# Designing a minibinder for a Mitsuokella DUF370 protein

The target was a DUF370 domain-containing protein from Mitsuokella, possibly one domain of it, and the starting design was a 68-residue minibinder.

Target: MFLHLGSGVSVRTKDVIAIHDYTLFAAGDGIDYFGRLKEKKKIVDVTGGEDEPKSLVLTADLAYLSILSATTLANRTRLAWDKG

Starting design: HRLRVRLKVGGKENYLLFSRLNEEAFETLTEILAIAYSQGLEEIIAETDDPEFFEEAVRRGKEIAASR

Predicted starting complex, target first:
Amino acid sequence: MFLHLGSGVSVRTKDVIAIHDYTLFAAGDGIDYFGRLKEKKKIVDVTGGEDEPKSLVLTADLAYLSILSATTLANRTRLAWDKG
Amino acid sequence: HRLRVRLKVGGKENYLLFSRLNEEAFETLTEILAIAYSQGLEEIIAETDDPEFFEEAVRRGKEIAASR
């Protein structure tokens, strides 16, 4: 099972650890956390270069920046949260 | 053991999806919770078969946020 992140990039849904709204990392302690994340993992920009990222998708070895929202990606995971 | 966490911070949703509750998962969860508490955590919803893991991570995340 794969989660499509844009720009022809997909990841296995079982490998997804977290799906974040990118603004979590845009201020305060989130900036410091993102810096530490870059030291530990390779950052893959899958926005296509035109827009600011809306989400960050974390796996064990890589972190992906996507123009798709965290809610959109979470709904696609097949293990995403239901409101019911 | 599994843990799913949904966080609302600044009106924005964040999702953590742990299929294994190991040391890396604990570190990731505590760091994100610390950030969320510092930015104004609005909602936290968790589903897990290991509630003690989650409760300890929340306690640790609050500790980290208070120290900053």

The binder's second strand lay along a target strand, with binder Y15 and L17 making backbone hydrogen bonds to target I19 and I17. Its first helix rested I32 and I35 against a patch including target L24 and Y33, while R4 and R6 of its first strand reached target W81. All structures and binding changes here were predicted by computation, not measured.

Each variant was compared with the parent, the best design up to that point. Below, residues belong to the binder unless marked as the target's.

(1) Y15->F left predicted binding unchanged, and tyrosine was kept. The second-strand ring still lay against target I19, A70, T71 and A74, but lost its hydrogen bond to target T71 and its contact with target W81. The hydroxyl apparently added little.

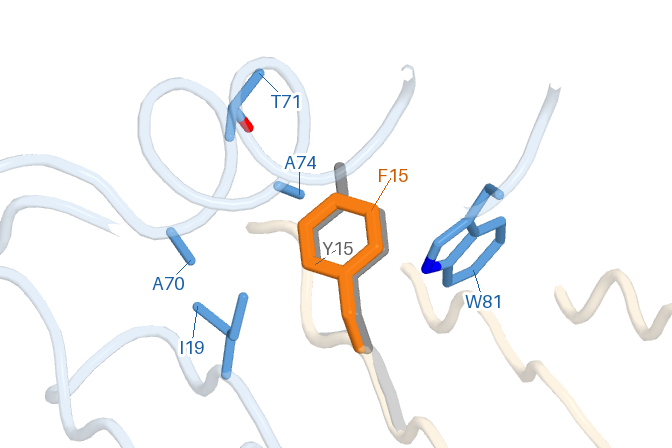
Y15->F with target I19, A70, T71, A74 and W81, showing the old side chain in gray, the new in orange and target residues in blue. Only one of the repeated predictions is pictured each time, with dashes for its possible hydrogen bonds; a bond that most other predictions lack is treated as absent in the text.

(2) L16->I made no appreciable difference to predicted affinity and was not adopted. Leucine on the second strand had touched target A18 and H20, whereas isoleucine reached only the histidine. Either aliphatic shape seemed adequate.

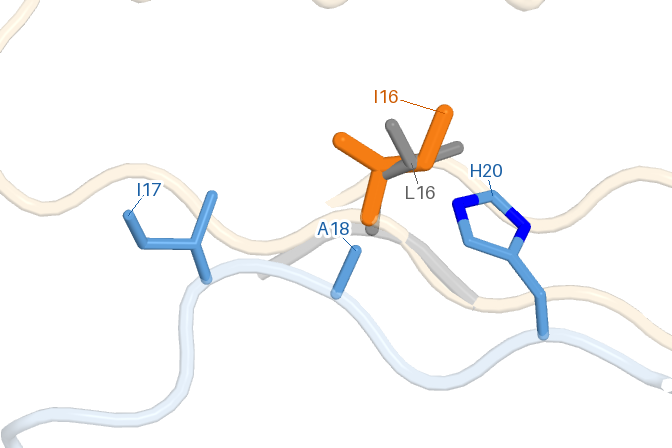
L16->I beside target I17, A18 and H20.

(3) L17->F was predicted to improve binding, and this variant became the parent. Leucine had supplied only the backbone pairing with target I17. Phenylalanine kept it and also settled against target V16, I19 and L79. Covering this hydrophobic patch probably outweighed losses elsewhere, including the salt bridge from E24 to target K41.

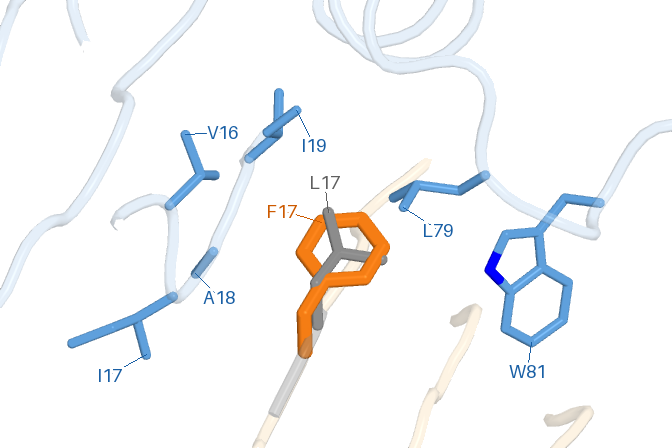
L17->F among target V16, I17, A18, I19, L79 and W81.

(4) With E31->K, predicted binding stayed about the same, so the parent stood. Both side chains rested on target Y33 from the first helix, but lysine gave up a salt bridge to target R36 and brought positive charge near target K40. The contacts did not explain this tolerance, though water can screen exposed charges.

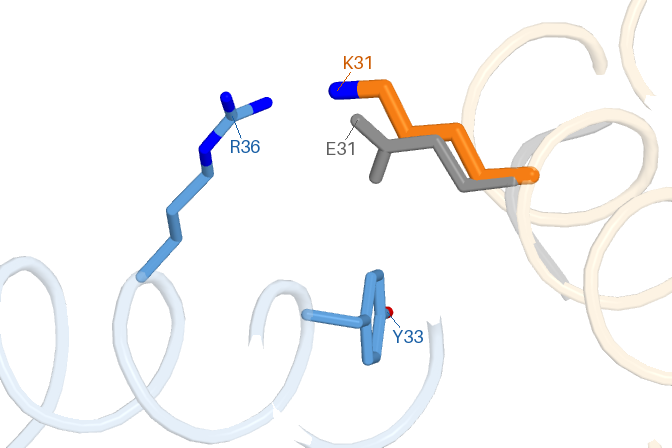
E31->K near target Y33 and R36.

(5) K12->G was expected to give a stronger binder and was carried forward. Lysine, early in the second strand, had leaned on target D21, which glycine only grazed. Since contact diminished, the benefit may have come from glycine's freedom to adopt backbone angles that strain other residues.

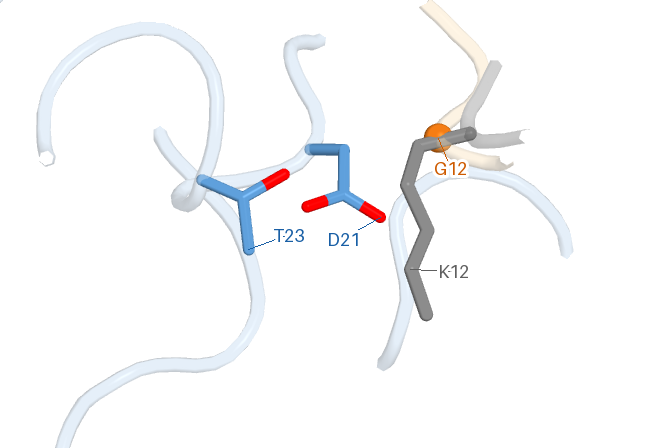
K12->G with target D21 and T23.

(6) Predicted affinity fell with R4->V. Valine on the first strand still touched target W81 but could not replace arginine's hydrogen bond to the backbone of target L79. R2 gained contacts with target W81 as R6 lost its own. Arginine's reach and polar tip may have mattered.

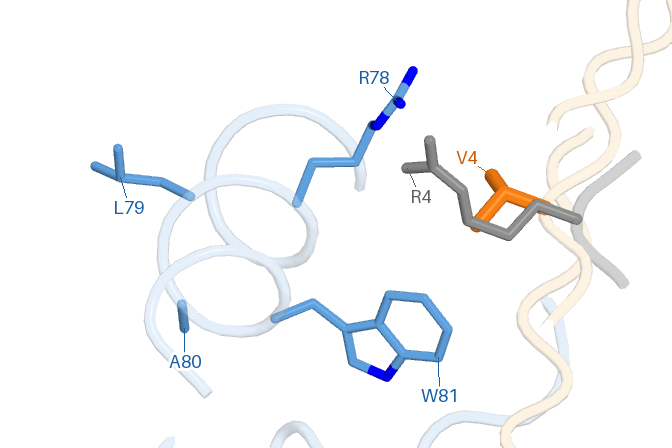
R4->V beside target R78, L79, A80 and W81.

(7) E13->P was predicted to destabilize the complex. The second strand lost the backbone hydrogen bonding between position 13 and target D21, and the binder shifted so that Y15 paired with that aspartate instead. N14 also lost its hydrogen bond to target H20. The strand appeared to have slipped into a poorer register.

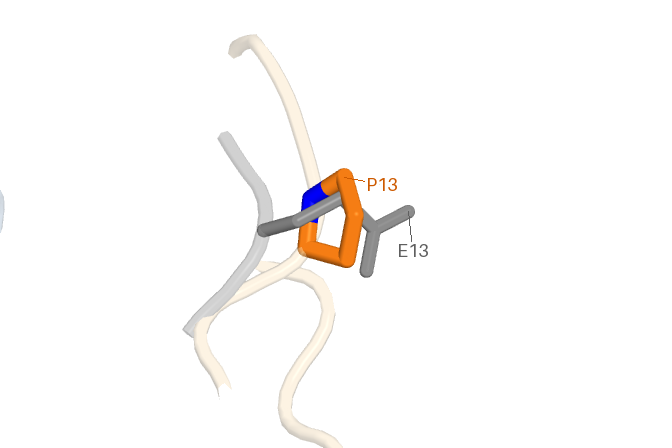
E13->P, with the old binder laid onto the new pose.

(8) N14->M reduced predicted binding. Asparagine had hydrogen-bonded to target H20 and the backbone of target D21; methionine instead nestled among target H20, D21, L24 and F25. Again the binder moved and Y15 took over the pairing from E13, suggesting that asparagine's directional bonds helped align the strand.

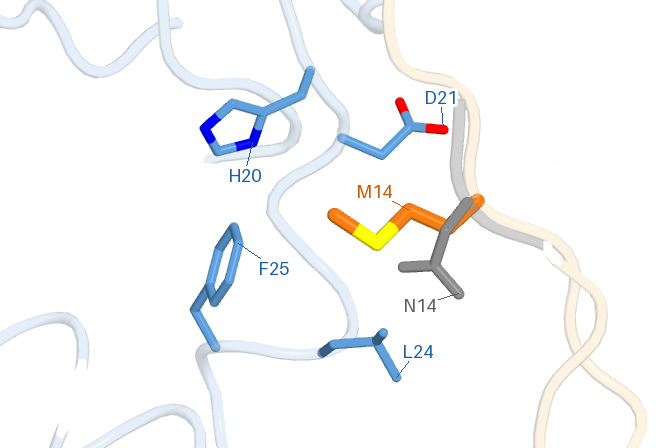
N14->M with target H20, D21, L24 and F25, the old binder overlaid on the new pose.

(9) The E13->R variant was expected to be a weaker binder. Arginine scarcely reached target D21, which paired with Y15 as the binder shifted. Unlike proline, arginine has a backbone amide hydrogen, so a missing donor could not account for both results.

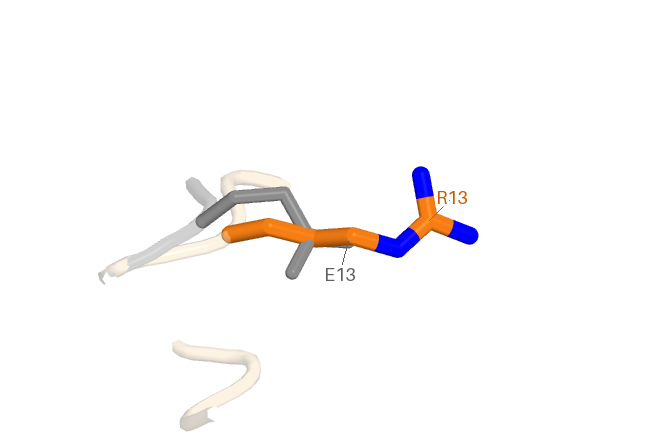
E13->R, with the old binder superimposed on the new pose.

(10) F17->Y was predicted to impair binding. The ring left its patch at target V16 and I19 for the site Y15 had occupied, by target A70, T71 and A74, and hydrogen-bonded to the threonine. Its backbone partner changed from target I17 to target I19. The hydroxyl plausibly preferred this more polar site, drawing the strand out of register.

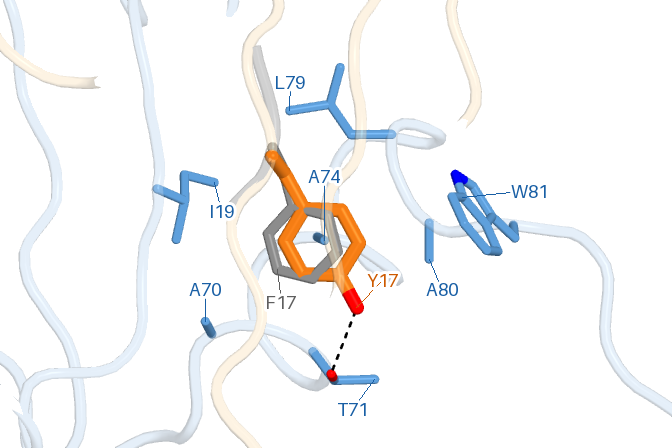
F17->Y with target I19, A70, T71, A74 and L79, the old binder laid onto the new pose.

(11) G12->D lowered predicted affinity. Glycine's glancing touch on target D21 gave way to no lasting contact, and the strand slipped again. Reduced backbone freedom was a possible cause.

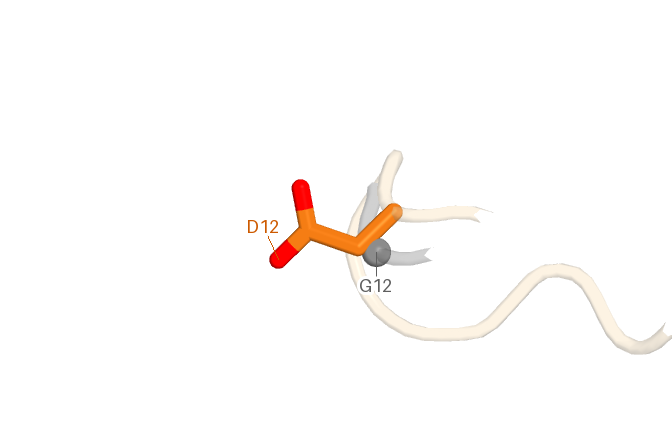
G12->D, with the old binder overlaid on the new pose.

(12) Predicted binding was reduced by E13->Y. Tyrosine only brushed target D21, whose backbone pairing passed once more to Y15. Three dissimilar replacements had now shifted the binder, although glutamate's contacts, made through its backbone, did not reveal why its side chain was preferred.

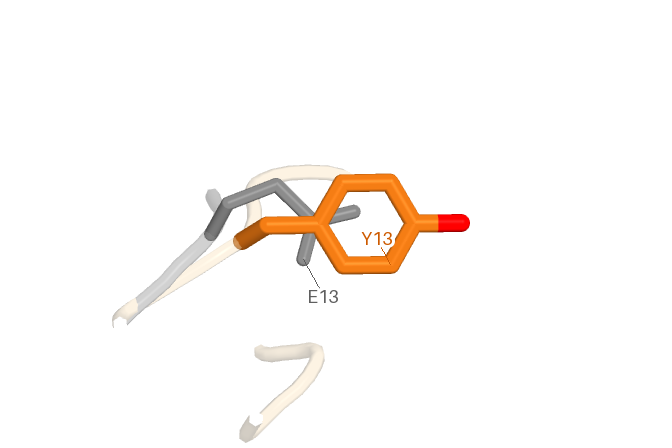
E13->Y, with the old binder placed on the new pose.

(13) V5->N was predicted to destabilize the complex severely. Valine on the first strand had hardly touched target W81, and asparagine made no persistent contact. Yet R4 and F17 both lost hold of target L79, and I45 left target W81. A polar residue with little preference for strands may have disturbed the fold supporting them.

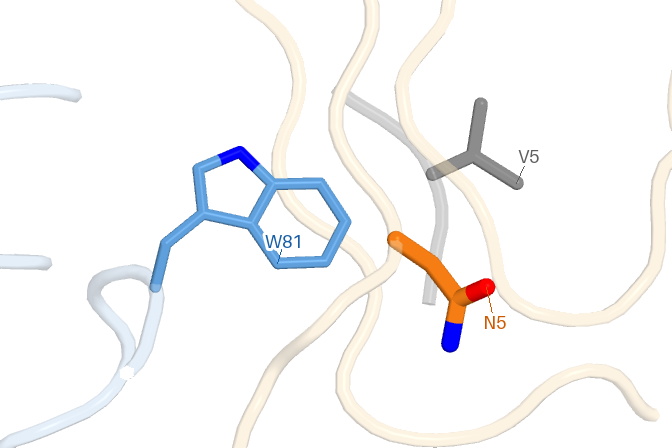
V5->N near target W81.

(14) N14->L was expected to yield a weaker binder. Leucine lay against target D21 and L24 but could not make asparagine's hydrogen bonds, and the strand changed partners. As with methionine, nonpolar contact seemed a poor substitute for polar alignment.

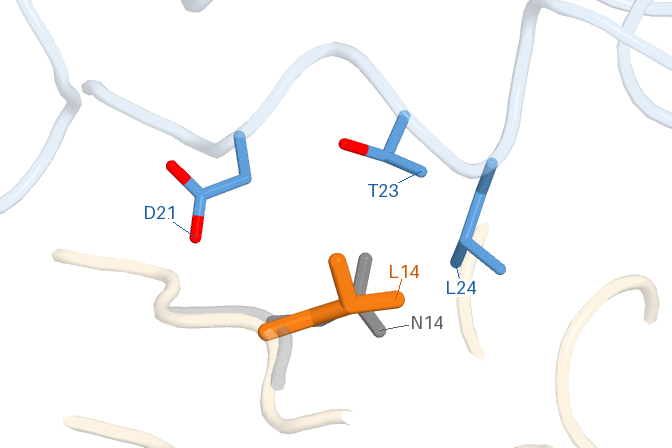
N14->L with target D21, T23 and L24, the old binder superimposed on the new pose.

(15) With R4->E, predicted affinity fell. Glutamate formed a salt bridge to target R78, but the hydrogen bond to target L79 and the contact with target W81 disappeared as the binder shifted. Complementary charge apparently did not repay the loss of arginine's long, hydrogen-donating side chain.

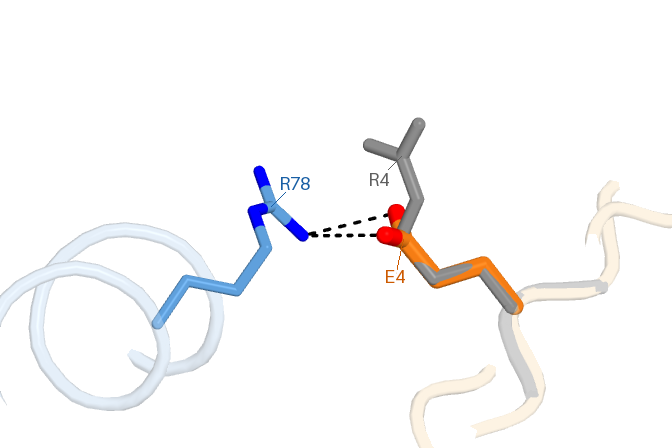
R4->E with target R78, the old binder laid onto the new pose.

(16) L7->I was predicted to stabilize the complex, and this variant became the parent. Neither first-strand residue touched the target consistently. Elsewhere, R2 gained a hydrogen bond and packing with target W81, while R4 traded its bond to target L79 for a position near the like-charged target R78. These mixed changes gave no clear explanation; beta-branched isoleucine may have suited the strand better.

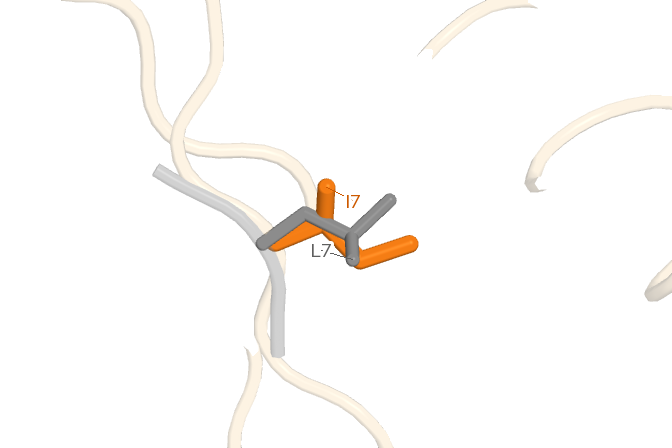
L7->I in close-up.

(17) Predicted affinity fell sharply with G12->K. Glycine had skimmed target D21 and T23, and the restored lysine pressed on the aspartate again, while R2 lost its grip on target W81. With both lysine and aspartate disfavored, a backbone preference for glycine seemed likely, though the contacts did not explain the size of the drop.

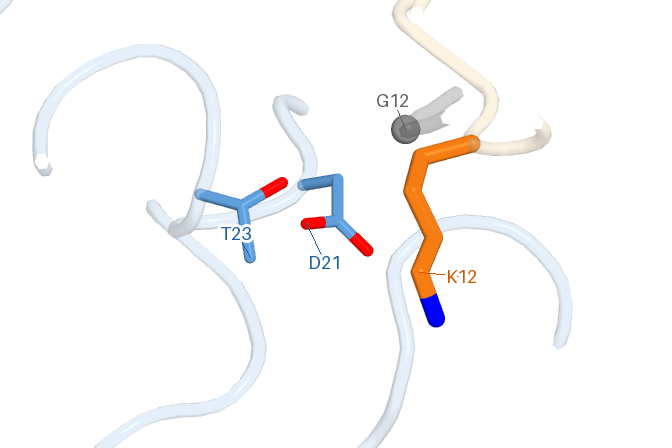
G12->K beside target D21 and T23.

(18) N14->L, now made in the parent carrying I7, was predicted to impair binding greatly. The hydrogen bond and packing with target H20 were exchanged for contacts with target D21 and L24, and Y15 again took over the pairing from E13. This reinforced the inference that asparagine held the register.

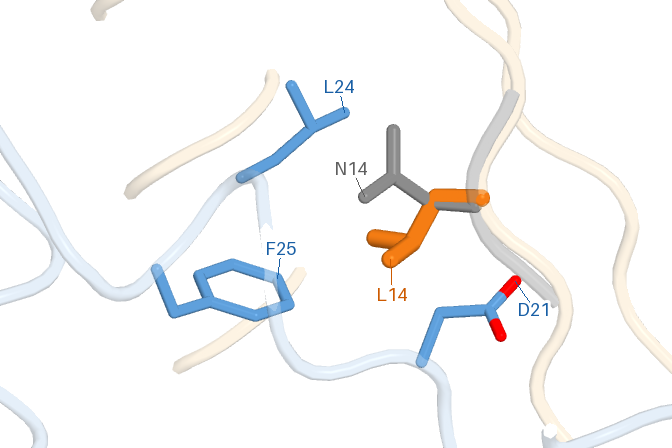
N14->L with target D21, L24 and F25, the old binder overlaid on the new pose.

The best design was variant 16, carrying L7->I + K12->G + L17->F. It was expected to be a much stronger binder than the starting design, and its interface was modelled with confidence.

Final design: HRLRVRIKVGGGENYLFFSRLNEEAFETLTEILAIAYSQGLEEIIAETDDPEFFEEAVRRGKEIAASR

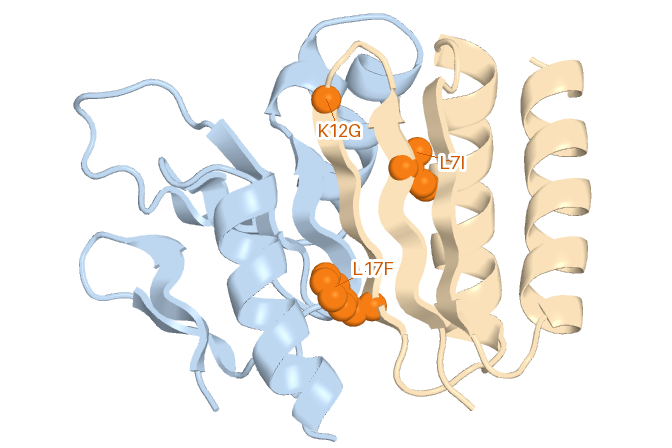
The whole final complex, with the target pale blue, the binder pale orange and the side chains that differ from the start as orange spheres.

For this target, the predictions favored a strand held in one register, with E13, Y15 and F17 paired to target D21, I19 and I17. Along it they preferred glycine at 12, glutamate at 13, asparagine at 14 to bond with target H20, and phenylalanine at 17 to cover the hydrophobic patch. Either aromatic ring tried served at 15, and either aliphatic residue at 16. On the first strand they favored arginine at 4 near target W81, with nonpolar, beta-branched residues at 5 and 7. The helix laid I32 and I35, neither varied, on target Y33 and tolerated either charge at 31. The predictions argued against hydrophobic replacements at 14, a ring hydroxyl at 17, a polar residue at 5, and new contacts gained at the cost of shifting the strand.